Point mutations in a minibinder against Homer 3

The target was isoform 3 of Homer protein homolog 3.

Target sequence: MSTAREQPIFSTRAHVFQIDPATKRNWIPAGKHALTVSYFYDATRNVYRIISIGGAKAIINSTVTPNMTFTKTSQKFGQWADSRANTVYGLGFASEQHLTQFAEKFQEVKEAARLAREKSQDGWGGPQSALVVGSFGAVFELLIV

Starting minibinder sequence: EIILRRQIEFLKSALRAFVQKSPGQRGPAKEVLKILDKPEYDEETLRKLREVLKSPNLDDIFRVVLEDTIGTVERMVQ

Predicted starting complex, target first:
């Protein structure tokens, strides 16, 4: 039995939506009530995750990668696509301030994940860093879905 | 403007989820979608949306979506 539990980097409360896997067009609310949504660092795999548990089930278990983008879709809602899970997660917050805090943490964690990958690869610090700046196309596709 | 219209389309998508998956919120969700089913919004649009917000027994998640919709339309009407 592990005597140390993984501690979240940051936690908040949000209403969770997920794209309907059958249609890929419709949102499915995870329930009537807000759930805890947390950022975690997985030291074993040196990756960052977003996790939310609803009852006995992991409603969200998403590894944050450098190519992911968190998009604010409204004043209180944001989303991100997870290609490994083949889904889009949506979060609705009690206030615009809570959404902004989550989005800012997403950028911090995304950058931490990118740096961890670069250090393990002994990568260059030049043009590749410039090429990581922003993808403008992903926002449009997510807004349509 | 274009950004606000995109936000409305996202909110409509969330409202459609309630019509399909949340029987208790289906009525209010359909009403909001009907109110939004027009090319331009005005003060009457806001009045109607606020009236839906007064409905009894709204789930917290639906209330958040509706409040966000009202705020977005307020910015469009301004």
């Amino acid at each position: 039995m592990s005597t140390a539990r993984e501690q979240p980097i940051f936690s908040t409360r949000a209403h969770v939506f997920q794209i309907d896997p059958a249609t890929k067009r419709n949102w499915i609310p995870a329930g009537k009530h807000a759930l805890t949504v947390s950022y975690f660092y997985d030291a074993t795999r040196n990756v960052y995750r977003i996790i939310s548990i609803g009852g006995a089930k992991a409603i969200i278990n998403s590894t944050v990668t450098p190519n992911m983008t968190f998009t604010k879709t409204s004043q209180k809602f944001g989303q991100w696509a997870d290609s490994r899970a083949n889904t889009v997660y949506g979060l609705g917050f009690a206030s615009e301030q809570h959404l902004t805090q989550f989005a800012e943490k997403f950028q911090e964690v995304k950058e931490a994940a990118r740096l961890a990958r670069e250090k393990s690869q002994d990568g260059w610090g030049g043009p590749q860093s410039a090429l990581v700046v922003g993808s403008f196309g992903a926002v449009f596709e997510l807004l349509i879905v | 403007e274009i950004i606000l219209r995109r936000q409305i389309e996202f909110l409509k998508s969330a409202l459609r989820a309630f019509v399909q998956k949340s029987p208790g919120q289906r009525g209010p969700a359909k009403e909001v979608l009907k109110i939004l089913d027009k090319p331009e919004y005005d003060e009457e649009t806001l009045r109607k949306l606020r009236e839906v917000l007064k409905s009894p027994n709204l789930d917290d998640i639906f209330r958040v979506v509706l409040e966000d919709t009202i705020g977005t339309v307020e910015r469009m009407v301004q």

All structures and effects on binding were computed, so they are plausible estimates and not measurements.

Variant 1. Swapping A to G at position 17 of the starting design gave a much stronger predicted binder. In helix 1, the alanine had only grazed target W27 and P29, while the glycine lay lightly along target N26 to P29. Nearby, binder S13 gained a backbone hydrogen bond with target W27, and binder R16 and F18 settled against target N26 and P29, respectively. Removing the methyl group probably let the helix fit more closely. This variant became the template, the design on which further mutations were made.

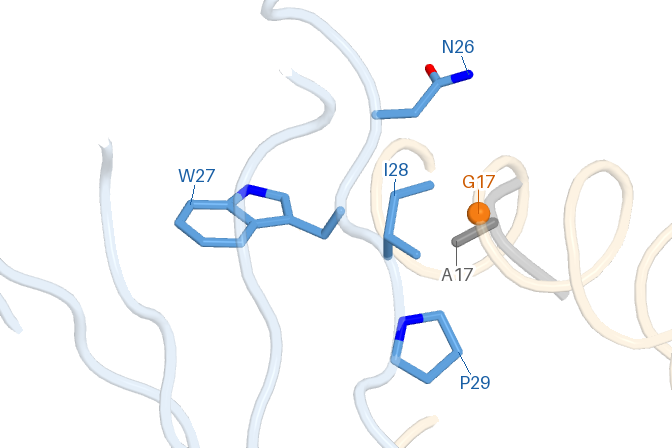
A to G at position 17, with the old side chain in gray, the new residue in orange and target N26, W27, I28 and P29 in blue. Dashes in these pictures mark polar contacts in a single prediction; the text goes by what most predictions agree on, which may be fewer bonds.

Variant 2. With R changed to N at position 75, the binder was predicted to bind about as before. The arginine, in helix 4, had rested against target Q75 and formed a salt bridge with target E96, whereas the asparagine only brushed Q75. The salt bridge therefore seemed dispensable in this setting. The template kept R75.

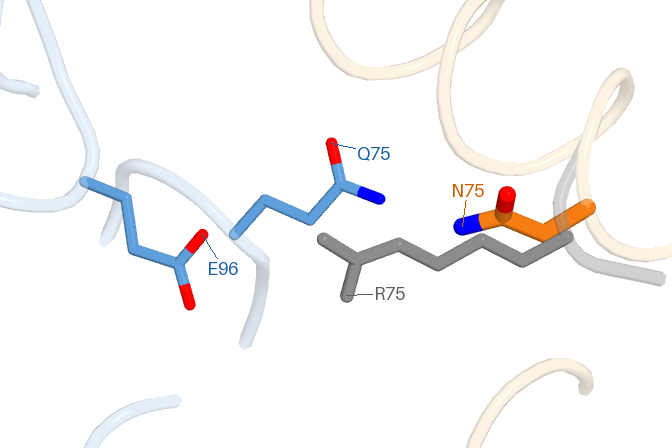
R to N at position 75, with target Q75 and E96.

Variant 3. The variant with F to M at position 10 showed essentially unchanged predicted binding. Methionine preserved this helix 1 position's contacts with target W27, T73 and F77, though not S74, suggesting that a flexible hydrophobic chain could replace the ring. Binder S13 gained hydrogen bonds to the target backbone, while binder L11 left target S74 and binder R75 lost its salt bridge. F10 was retained.

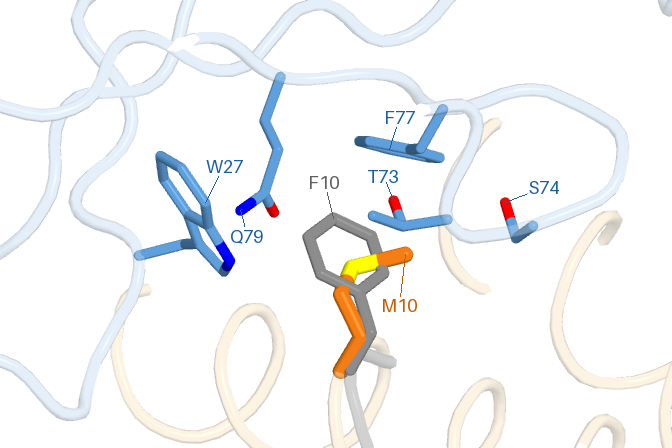
F to M at position 10, with target W27, T73, S74 and F77.

Variant 4. Exchanging S for N at position 13 made the design a stronger predicted binder. Both residues formed a backbone hydrogen bond from helix 1 to target W27. The asparagine gave up serine's additional hydrogen bond to W27 and lay against target R25, an exchange that did not clearly explain the gain. N13 joined G17 in the template.

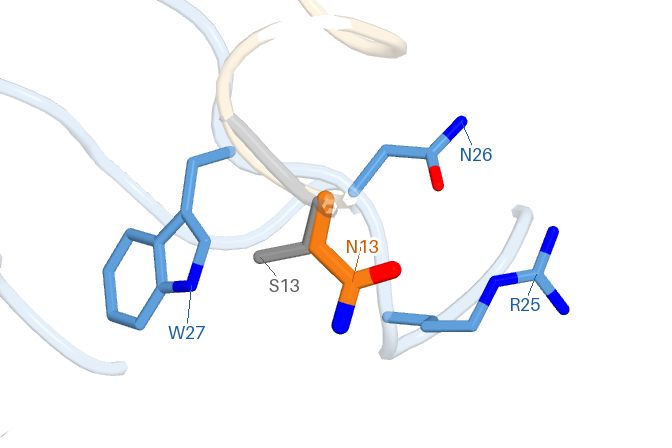
S to N at position 13, with target R25, N26 and W27.

Variant 5. After mutation of N to G at position 13, the binder was expected to bind as readily as the template. Glycine lost the contact with target R25 but kept the backbone bond to target W27, and binder R16 gained hydrogen bonds to target N26 and the R25 backbone. The asparagine side chain thus appeared unnecessary, perhaps because R16 compensated. N13 stayed.

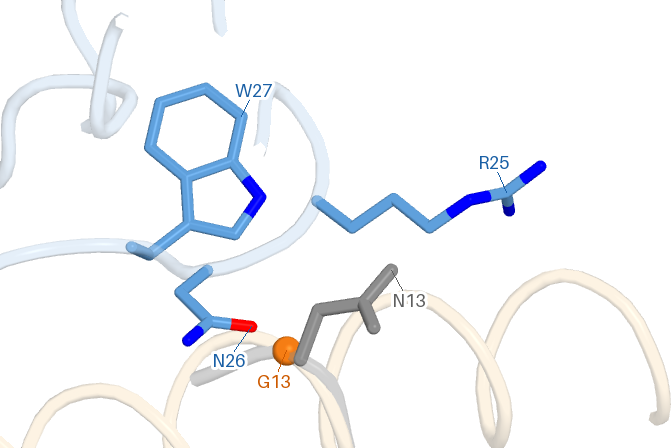
N to G at position 13, with target R25, N26 and W27.

Variant 6. The variant with L to Q at position 11 showed little change in computed binding. The leucine in helix 1 had leaned on target S74, which the glutamine scarcely reached. Contact with this small, polar loop residue probably contributed little, and the mutation was not carried forward.

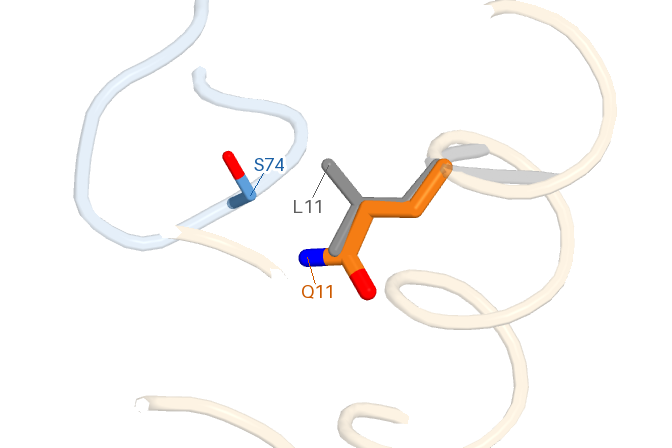
L to Q at position 11, with target S74.

Variant 7. Swapping D to H at position 68 left a far weaker predicted binder. From helix 4, the aspartate had hydrogen bonded to target S74 and the backbone of target K76, while resting against K76 and F77. The histidine variant could not be placed reliably, so its contacts were unknown. A bulkier, mostly neutral ring was presumably a poor substitute for a compact carboxylate at this loop. D68 was kept.

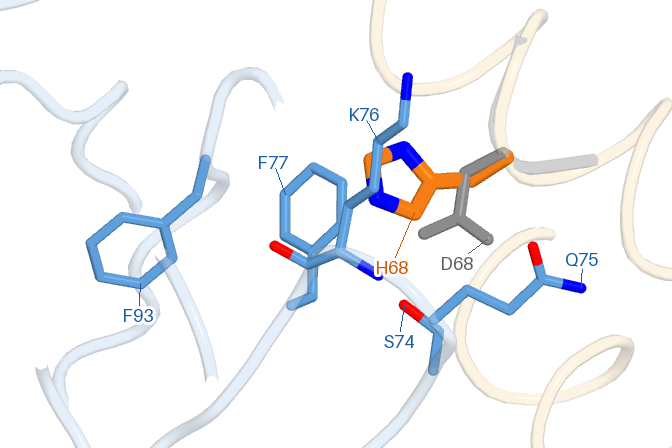
D to H at position 68, laid onto the template's pose, with target S74, K76 and F77.

Variant 8. With D changed to F at position 68, the binder was predicted to bind much less readily. No dependable bound arrangement emerged. A phenyl ring could not supply aspartate's hydrogen bonds to target S74 and K76, and it may also have crowded the loop. The template was unchanged.

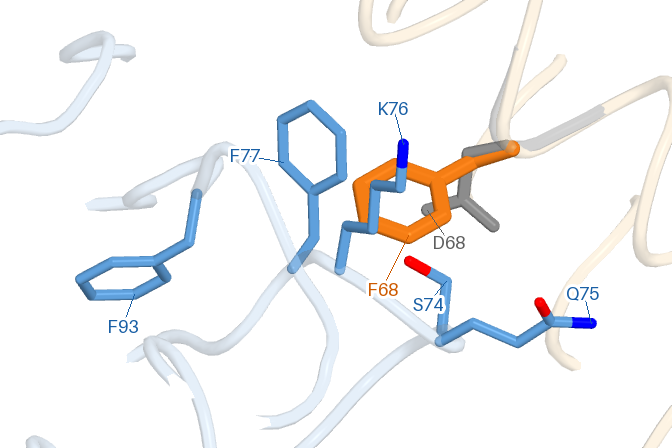
D to F at position 68, laid onto the template's pose, with target S74, K76 and F77.

Variant 9. The variant with I to S at position 61 showed improved predicted binding. Near the start of helix 4, isoleucine had nestled against target H15, F17, P29 and K32. Serine retained the H15 contact and a backbone hydrogen bond with K32, and added a hydrogen bond to the backbone of target G31. Giving that backbone a polar partner apparently outweighed the lost packing, which included binder D68's contact with target F77. S61 entered the template.

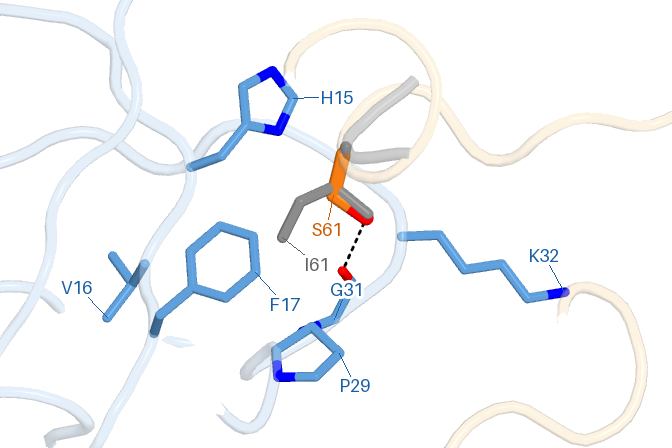
I to S at position 61, with target H15, F17, P29, G31 and K32.

Variant 10. Replacing R with M at position 75 produced a much weaker predicted binder. The arginine had made a hydrogen bond to target Q75 and a salt bridge with target E96; the methionine variant had no trustworthy placement. Because asparagine had been tolerated, loss of the salt bridge alone was an unlikely cause. This polar patch may have needed a polar partner, although the two mutations were made on different templates. R75 remained.

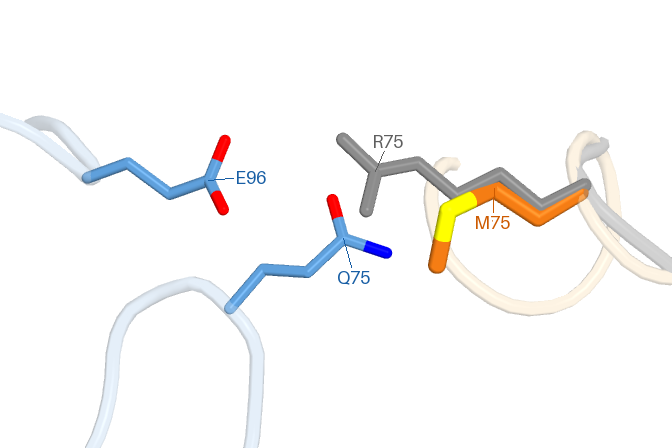
R to M at position 75, laid onto the template's pose, with target Q75 and E96.

Variant 11. After mutation of D to L at position 68, the binder was expected to bind far less readily. Leucine still lay against target K76 but made neither the hydrogen bond to its backbone nor the one to target S74. Binder L11 also lost contact with target S74 and F77, and binder V64 with F77. Since leucine roughly resembles aspartate in shape, the result pointed to lost polar bonding more than to bulk. The template kept D68.

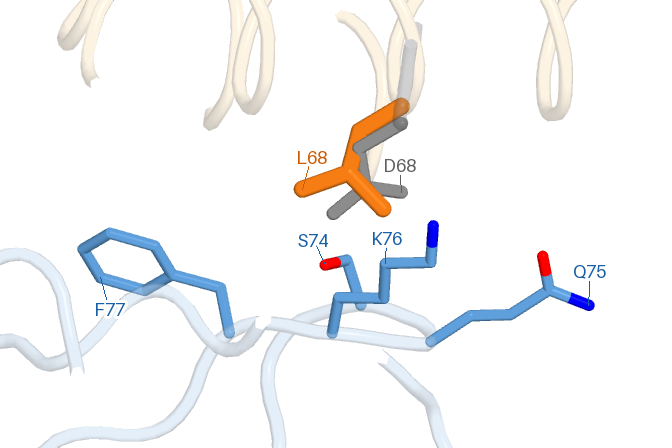
D to L at position 68, with target S74, Q75, K76 and F77.

Variant 12. The variant with S to T at position 61 showed about the same modelled binding. Threonine preserved serine's interactions, touched target F17 and K32, and added hydrogen bonds to target H15 and the backbone of K32 and H33. Binder D68 regained target F77, while binder V65 lost target F17. The richer contacts brought no clear benefit, suggesting that the shared hydroxyl group was sufficient. S61 was retained.

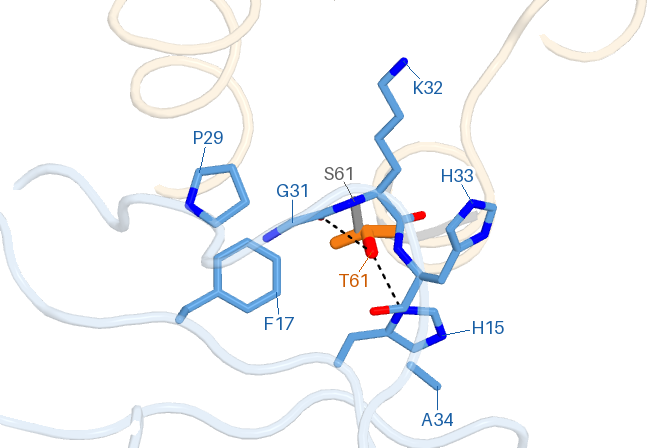
S to T at position 61, with target H15, F17, G31, K32 and H33.

Variant 13. Swapping L to F at position 11 left a roughly equal predicted binder. In this template, leucine had reached both target S74 and F77. Phenylalanine met only S74, while binder D68 picked up contact with F77. Like the glutamine result, this suggested a permissive position, and L11 stayed.

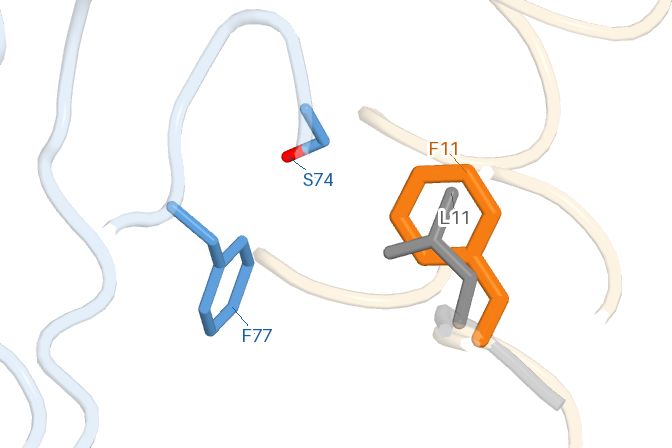
L to F at position 11, with target S74 and F77.

Variant 14. With Q changed to I at position 20, the binder was predicted to bind much as before. The glutamine in helix 1 had hydrogen bonded to target D20 and N26. Isoleucine instead rested on target N26 and I28, and binder R16 also came against N26. The new packing may have offset the lost hydrogen bonds. The mutation was not adopted.

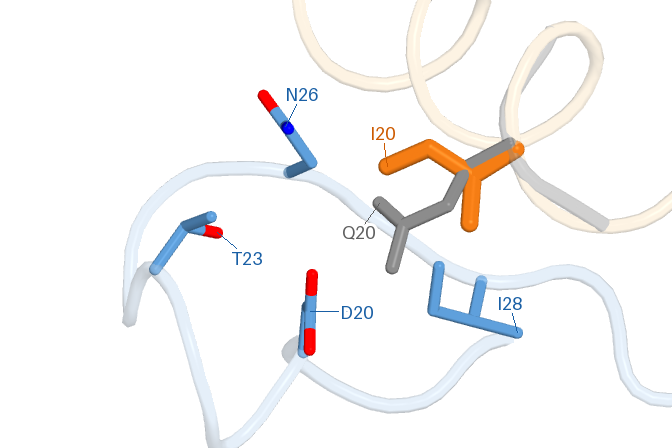
Q to I at position 20, with target D20, T23, N26 and I28.

Variant 15. The variant with V to L at position 64 showed no clear change in predicted binding. Both side chains extended from helix 4 to target H15 and F77, and the longer leucine also reached target G92 and F93. Binder F10 gained contact with target S74 as binder L11 lost target F77. Valine probably covered the useful part of this aromatic surface already, and it was kept.

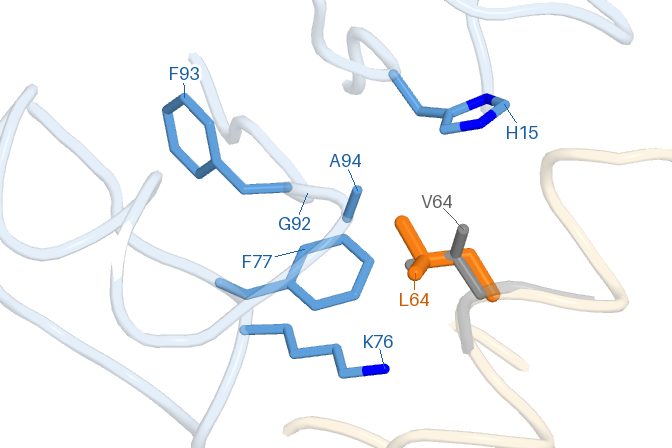
V to L at position 64, with target H15, F77, G92 and F93.

Variant 16. Exchanging Q for E at position 7 gave a binder of similar predicted strength. Glutamate maintained the contact from helix 1 to target S74 and added a hydrogen bond to target Q75, while binder L11 lost target F77. The new bond may have offered little over bonding to water. Q7 was retained.

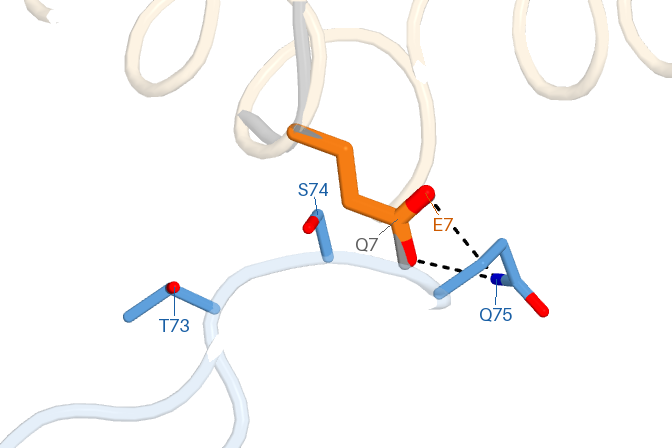
Q to E at position 7, with target T73, S74 and Q75.

The best design was variant 9, which combined A to G at position 17, S to N at position 13 and I to S at position 61. It was predicted to bind far better than the starting design, with a confidently modelled interface.

Final sequence: EIILRRQIEFLKNALRGFVQKSPGQRGPAKEVLKILDKPEYDEETLRKLREVLKSPNLDDSFRVVLEDTIGTVERMVQ

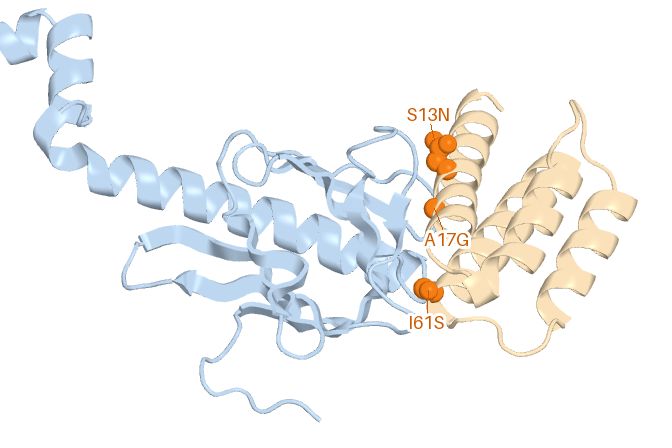
The whole final complex, with the target in pale blue, the binder in pale orange and side chains that differ from the start as orange spheres.

Overall, the predictions favored a binder that engaged the target's loop backbones through helices 1 and 4. In helix 1, they preferred glycine to alanine at position 17, beside target W27 to P29, and asparagine to serine at position 13, where glycine did about as well as asparagine. In helix 4, they favored a small hydroxyl side chain at position 61, facing target G31, and aspartate at position 68, bonded to target S74 and K76. Position 75 accepted the polar residues arginine and asparagine.

Hydrophobic residues at binder positions 10, 18, 64 and 65 covered target H15, F17, W27, P29 and F77, with F or M serving at 10 and V or L at 64. Binder positions 7, 11 and 20 tolerated every replacement tried. The predictions argued against isoleucine at position 61 and, most strongly, against methionine at 75 and histidine, phenylalanine or leucine at 68.